Reading a nanobody's interface with a pathogenicity island protein

The starting design is a 121-residue nanobody that rests mainly against the strands of its target, a pathogenicity island protein, using its three CDR loops and part of its framework.

Starting nanobody: EVQLLESGGGEVQPGGSLRLSCAASGFTISTSYMSWYRQAPGKQREWVSTIKTDGSTSYAESVKGRFTISRDNAKNTLYLQMSSLRAEDTAVYYCAAWKIGRLPPGPRLYWGQGTLVTVKP

Target, possibly one domain of the full protein: MQAVKEDYNLDEQAQRIGLITGISNEIYYCSISYLSTVYLEYIDNTWTAWRESYIPKLNKRTSYKVIATGSFELVLARLKNYLNYIKRSK

Co-folded model of the target and the binder:
């Protein structure tokens, strides 16, 4: 019988695209530059991938952008593409 | 101003124990998810453990049964009790605070400066 993964361990899936576990099953992240971080987090029964840029000296967020919202699988796929795009543009 | 100051790192033999502390200022730790991370030279920073606002805890599989996260809300301090230490636990250990809810001023994730733990081979 072919195993159909329904992986309730989301940490491994996120780690495969380079995310670090923040809060297991709730928040994942990675730095994309010195001042910018992407997040994948579960809010109000949906997953949201978003990024921020933050200047520590000013204690101030200078930008905010939602990348995708939806199911974990959809948002993880969209975030993977986004991260690959950023790497190539550098 | 949010600050997280780790202490308690040092050298220890395999099988030994250490207790790490993280003194927080500029916010109340009971209103945040508090985490420990570690980073060995040349490796990606790795999640170790989290204690949530309701007191529930979680651990990376590699440290389950050996490490215990806790906090003292009166002292605004986070702890990591490490036992049965192995060479692979050698890393700089970082305290982190997760801001929860709506986007506040400042970053979602605050970091301490780290404390070095060395488990001799």
């Amino acid at each position: 019988m072919q195993a159909v993964k329904e992986d309730y361990n989301l940490d491994e899936q996120a780690q495969r695209i380079g995310l670090i576990t923040g809060i297991s099953n709730e928040i994942y992240y990675c730095s994309i530059s010195y001042l910018s971080t992407v997040y994948l987090e579960y809010i109000d029964n949906t997953w949201t991938a978003w990024r921020e840029s933050y200047i520590p000296k000013l204690n101030k967020r200078t930008s905010y952008k939602v990348i995708a919202t939806g199911s974990f699988e959809l948002v993880l796929a969209r975030l993977k593409n986004y991260l690959n795009y950023i790497k190539r543009s550098k | 101003e949010v600050q997280l100051l780790e202490s308690g790192g040092g050298e220890v033999q395999p099988g030994g124990s250490l207790r790490l502390s993280c003194a927080a200022s500029g916010f109340t730790i009971s209103t945040s998810y508090m985490s420990w991370y570690r980073q060995a030279p040349g490796k990606q920073r790795e999640w170790v453990s989290t204690i949530k606002t309701d007191g529930s805890t979680s651990y990376a599989e590699s440290v389950k049964g050996r490490f215990t996260i806790s906090r003292d809300n009166a002292k605004n301090t986070l702890y990591l009790q490490m036992s049965s230490l192995r060479a692979e636990d050698t890393a700089v250990y970082y305290c982190a605070a997760w801001k929860i809810g709506r986007l506040p001023p400042g970053p979602r994730l605050y970091w301490g400066q780290g404390t070095l733990v060395t488990v001799k081979p």

Residues are numbered sequentially along each chain, not by an antibody scheme. The binder's Tyr33, Thr50 and Trp98 gather around target Ile23, while its Tyr37, Trp98, Leu109 and Trp111 lie against target Tyr29. Salt bridges join binder Lys52 to target Glu26 and binder Arg108 to target Glu41. All structures and binding effects here are computed, and would need experiments to confirm them.

1. Would you expect R102S with P105M to destabilise the complex? No, the complex is likely stabilised. Neither CDR3 position holds a steady contact with the target before or after, so the contacts do not explain the gain, and neither mutation can take the credit alone. Both enter the baseline.

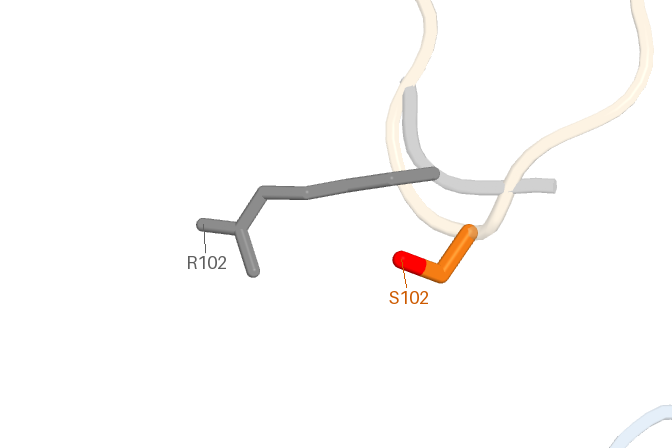
R102S, with no target residue near enough to draw; close-ups show the old side chain in gray, the new in orange and target residues in blue. In every panel, a dashed line is a polar contact in that particular model; the description keeps to bonds found in a majority of the models.

2. How would you characterise the impact of L109D on the bound state? It is predicted to be greatly destabilised. Binder Leu109 lies against target Tyr29, and with aspartate there the nanobody cannot be placed reliably. In this setting, trading a hydrophobic contact for a charge may be costly. The baseline stands.

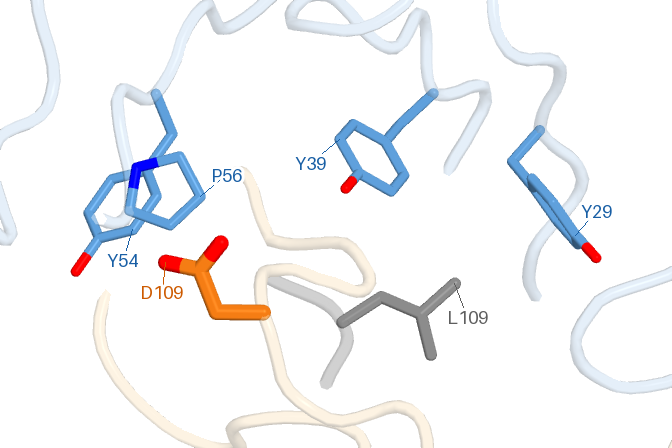
L109D overlaid on the earlier pose, with target Tyr29, Tyr39, Tyr54 and Pro56.

3. What is Y33K likely to do to binding? Likely diminish it. In CDR1, lysine keeps the tyrosine's contact with target Ile23 and adds a salt bridge to target Glu26, but the backbone of binder Pro104 loses its hydrogen bond to target Arg61. The new charge pair perhaps fails to repay the loss of that bond and the aromatic ring. Tyr33 stays.

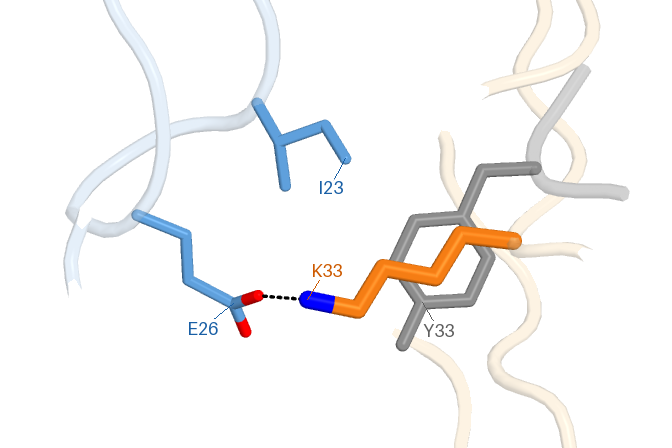
Y33K beside target Ile23 and Glu26.

4. How does R108P change affinity for the target? It probably lowers it sharply. Besides pairing with target Glu41, binder Arg108 leans on target Tyr39 and Trp50 and hydrogen-bonds through its backbone to target Glu52. Proline has neither the charge nor a backbone NH and restricts the loop, which may explain why no dependable pose emerges. The mutation is dropped.

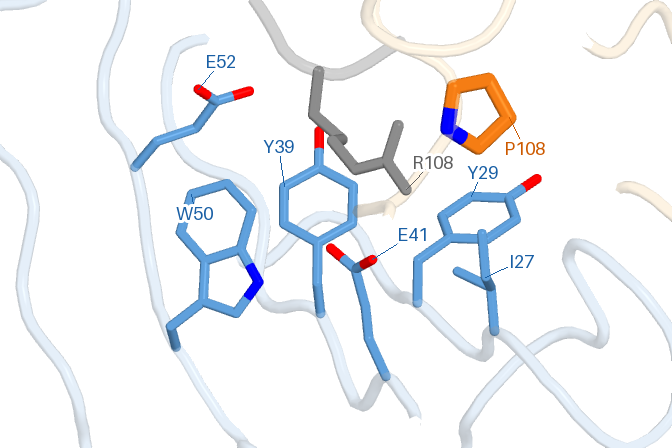
R108P overlaid on the earlier pose, near target Tyr39, Glu41, Trp50 and Glu52.

5. Does R108H hurt binding? No, it is predicted to help. Histidine keeps the contacts with target Tyr39 and Trp50 and the backbone bond to Glu52, and replaces the Glu41 salt bridge with packing and a hydrogen bond. Elsewhere, binder Trp47 meets target Ile23, while binder Trp111 leaves target Tyr29. A compact polar ring apparently serves well without the salt bridge. R108H joins the baseline.

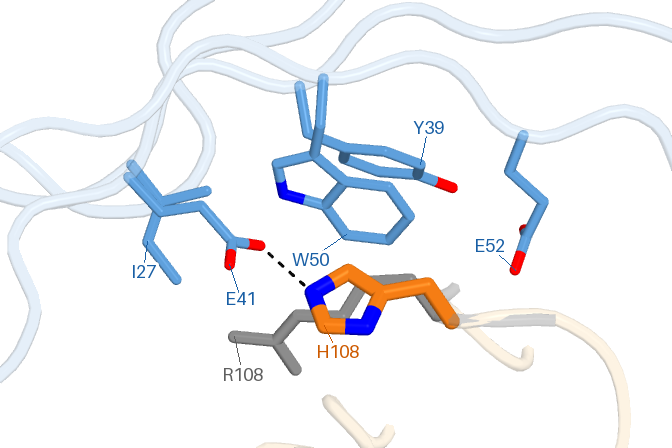
R108H among target Ile27, Tyr39, Glu41, Trp50 and Glu52.

6. Would you expect L109D, made on this baseline, to destabilise the complex? No, the complex is likely stabilised. Binder Leu109 now only grazes target Tyr29 and Tyr39, whereas aspartate hydrogen-bonds to target Ser31. The pose shifts: binder Tyr37 meets target Ile20 and moves its hydrogen bond from the backbone of target Gly22 to that of Thr21, binder Gln44 reaches target Gln15, and binder Tyr33 leaves target Ile23. This differs from variant 2 only by His108, which plausibly leaves less leucine packing to lose. L109D is carried forward.

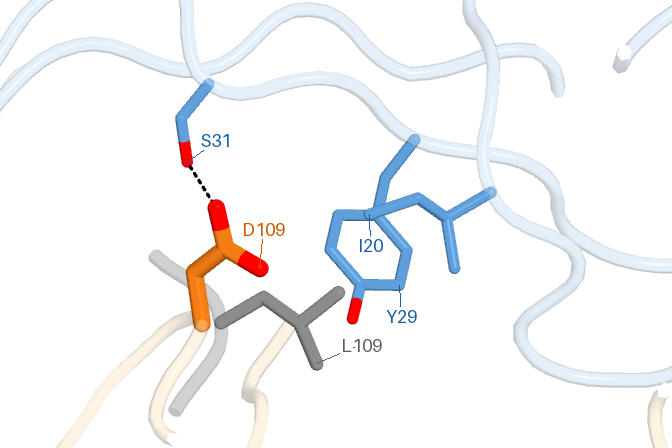
L109D with target Ile20, Tyr29 and Ser31, the old binder overlaid on the new pose.

7. How would you characterise the impact of G101I on the bound state? It is predicted to be severely destabilised. In CDR3, the backbone of Gly101 hydrogen-bonds to target Glu52, and the isoleucine variant finds no convincing placement. A hydrophobic side chain may suit this polar spot poorly. The baseline keeps glycine.

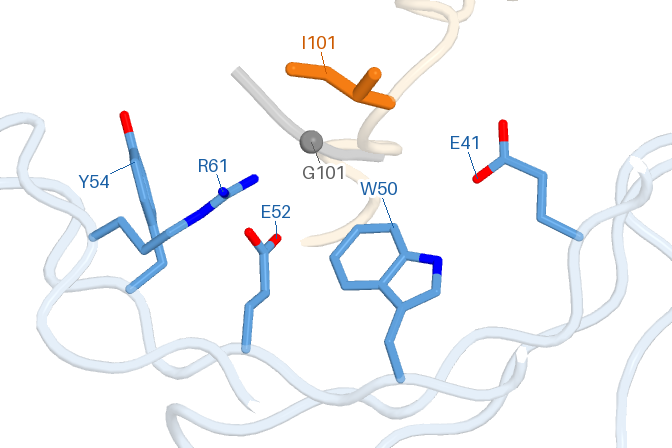
G101I near target Glu41, Trp50, Glu52, Tyr54 and Arg61.

8. What is P104R likely to do to binding? Likely diminish it greatly. Binder Pro104 only brushes target Asn59, yet arginine leaves the bound arrangement uncertain. So slight a contact hardly explains the loss, though proline's rigidity may help shape CDR3. Pro104 remains.

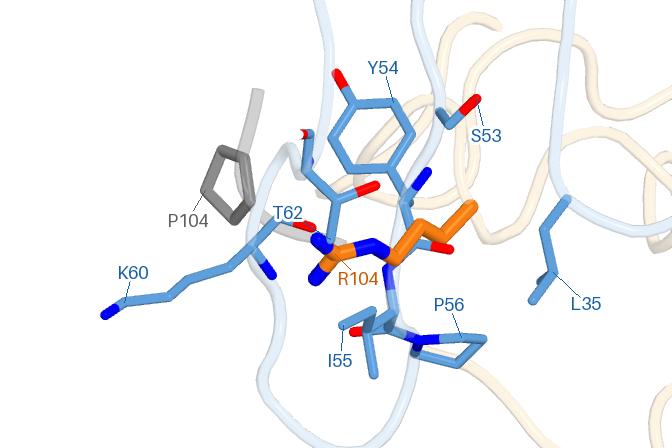
P104R overlaid on the earlier pose, near target Tyr54, Ile55, Pro56 and Lys60.

9. How does T50N change affinity for the target? It probably lowers it substantially. In CDR2, Thr50 touches target Ile23 and hydrogen-bonds to the backbone of target Gly22. Asparagine still touches Ile23 but bonds to the backbone of target Ser24 instead. The shifted nanobody gains some contacts, but its Trp47 loses a bond to target Gly22, and its Gln44 and Arg45 release target Gln15. Threonine's shorter reach seems to fit better, and it is retained.

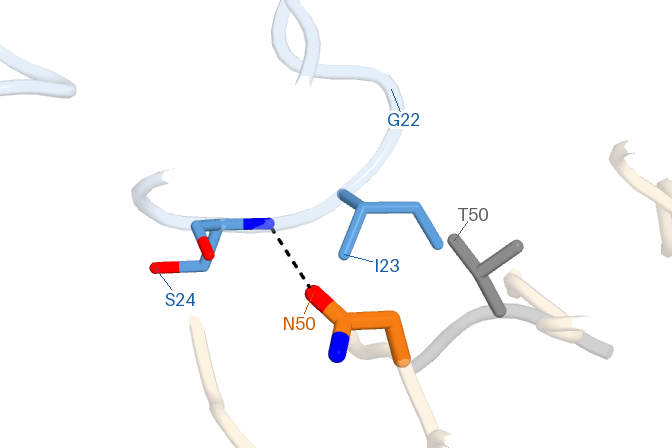
T50N beside target Gly22, Ile23 and Ser24.

10. Does G101L with M105I hurt binding? Yes, predicted binding suffers badly. Leucine loses the glycine's bond to target Glu52. Binder Met105, which in this baseline lies against target Tyr54 and Asn59 and makes a backbone bond to the latter, gives way to an isoleucine touching target Trp50. The pose shifts and the contacts with target Gln15 go too. This variant cannot divide the blame, and neither mutation is kept.

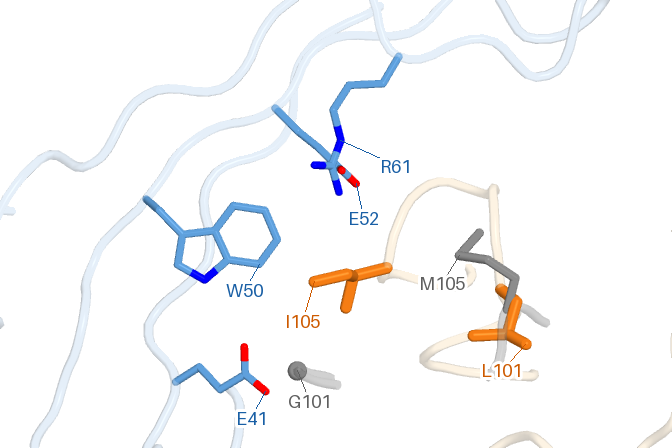
G101L and M105I with target Glu41, Trp50, Glu52 and Arg61, the old binder overlaid on the new pose.

11. Would you expect H108W to destabilise the complex? Yes, the complex is likely destabilised. In the baseline's current pose, binder His108 sits against target Tyr29 and Thr37 and hydrogen-bonds to that threonine. Tryptophan makes no lasting contact, perhaps because its larger ring cannot take up the same position. Contacts with target Gln15 are also lost, although binder Lys52 regains its salt bridge to target Glu26. His108 stays.

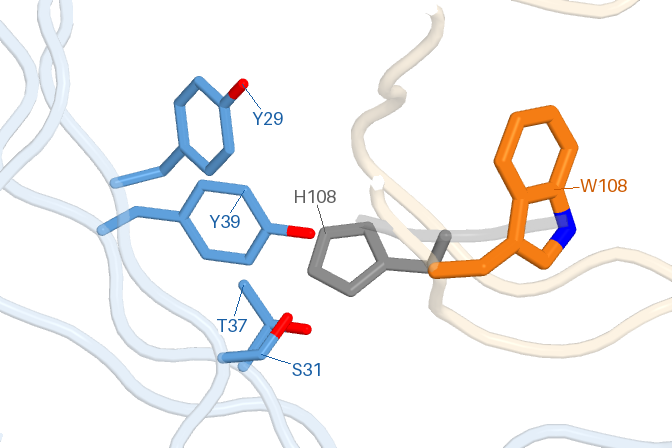
H108W near target Tyr29, Ser31, Thr37 and Tyr39.

12. How would you characterise the impact of G101A on the bound state? It is predicted to be strongly destabilised. With just one added methyl group, the backbone bond to target Glu52 disappears and the nanobody shifts, giving up framework contacts with target Ile20 and Gln15 while gaining others at Gly22 and Ile23. Glycine may permit a loop shape that favours the Glu52 bond. The baseline is unchanged.

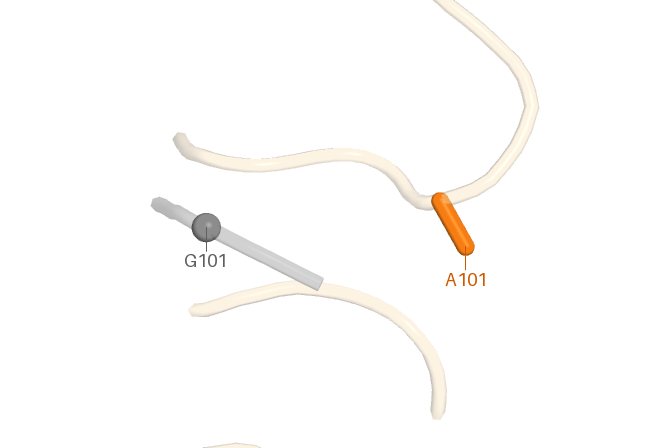
G101A, the old binder overlaid on the new pose, with no target residue near enough to draw.

13. What is T50W likely to do to binding? Likely diminish it severely. The binder's small threonine fits against target Gly22 and Ile23, and with tryptophan no trustworthy pose is found. The bulky ring removes the bonding hydroxyl and probably crowds this stretch of backbone. Thr50 is kept.

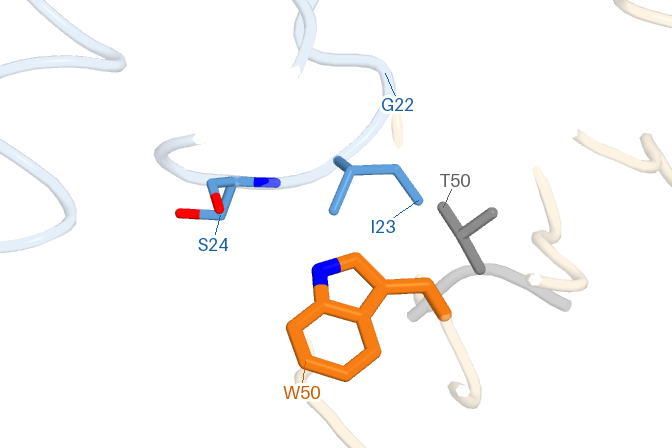
T50W beside target Gly22, Ile23 and Ser24.

14. How does S102R with D109F change affinity for the target? It probably lowers it a great deal. Binder Ser102 only skims target Arg61, while binder Asp109 bonds to target Ser31. Neither replacement holds a steady contact, and the nanobody sits differently. Phenylalanine's inability to make that hydrogen bond is a plausible cause, but its effect is not isolated. Both mutations are discarded.

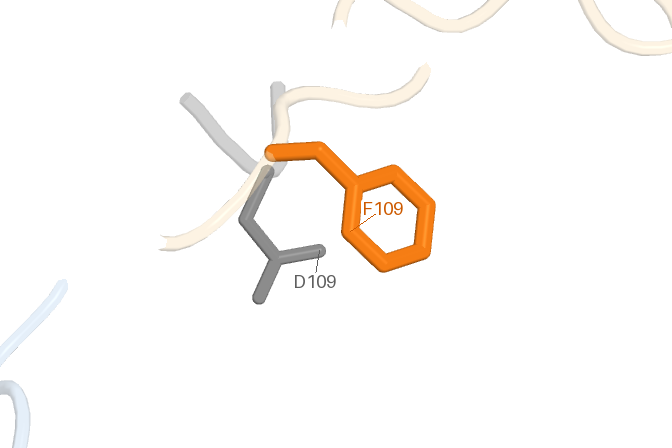
D109F, the old binder overlaid on the new pose, with no target residue near enough to draw.

15. Does G101E hurt binding? No, predicted binding is essentially unchanged. The bond to target Glu52 goes and the pose shifts, costing the contacts with target Gln15 and binder Lys99's backbone bond to target Tyr39. In return, binder Lys52 pairs with target Glu26, binder Trp98 meets target Tyr39, and Lys99 touches target Ile27. These gains may offset the losses, so glycine is not indispensable. With no net advantage, the baseline stands.

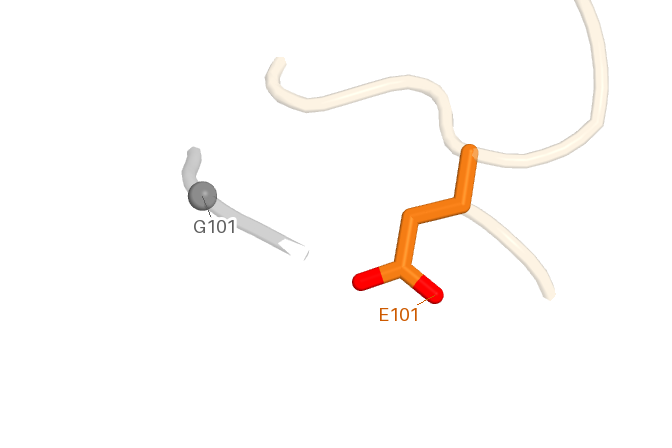
G101E, the old binder overlaid on the new pose, with no target residue near enough to draw.

16. Would you expect G101L alone to destabilise the complex? Yes, it is likely destabilised greatly. Where glycine bonds to target Glu52, leucine yields no reliable pose, so it could account for variant 10's loss without M105I. Since glutamate is tolerated and alanine is not, size alone cannot explain this position. Gly101 stays.

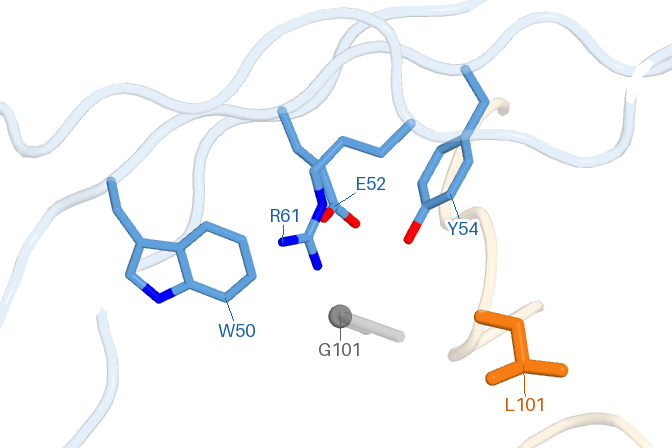
G101L overlaid on the earlier pose, with target Trp50, Glu52, Tyr54 and Arg61.

The best design is variant 6, carrying R102S, P105M, R108H and L109D. It is predicted to bind far better than the start, and its interface is modelled with confidence.

Final nanobody: EVQLLESGGGEVQPGGSLRLSCAASGFTISTSYMSWYRQAPGKQREWVSTIKTDGSTSYAESVKGRFTISRDNAKNTLYLQMSSLRAEDTAVYYCAAWKIGSLPMGPHDYWGQGTLVTVKP

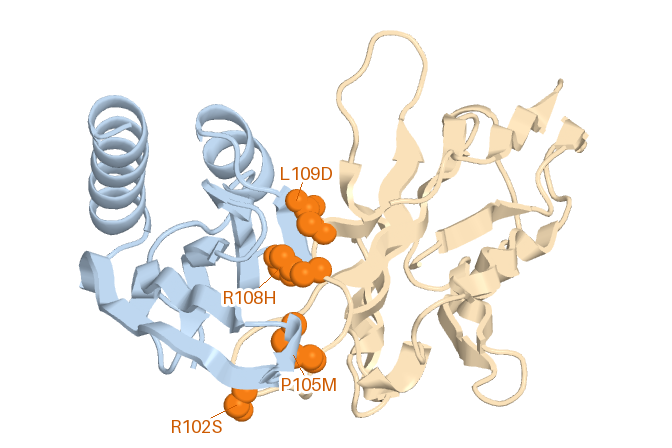
The final complex, with the target pale blue, the binder pale orange and side chains that differ from the start as orange spheres.

The predictions favour a binder that covers the target from Ile20 to Ser24 with aromatic residues (Tyr37, Trp47, Trp98 and Trp111) and a small hydroxyl-bearing Thr50, while its Gln44 and Arg45 hold target Gln15. In CDR3, they favour a compact polar histidine at 108 against target Tyr29 and Thr37 and, with that histidine present, aspartate at 109 to bond to target Ser31. Binder Ile100 and Met105 add hydrophobic packing, and the backbones of Lys99 and Gly101 bond to target Tyr39 and Glu52.

The predictions disfavour nonpolar replacements for binder Gly101, arginine at 104, proline or tryptophan at 108, and asparagine or tryptophan at 50. A new salt bridge to target Glu26 is no guarantee of better predicted binding, and a mutation that fares badly on one baseline can deserve another look once its neighbour changes.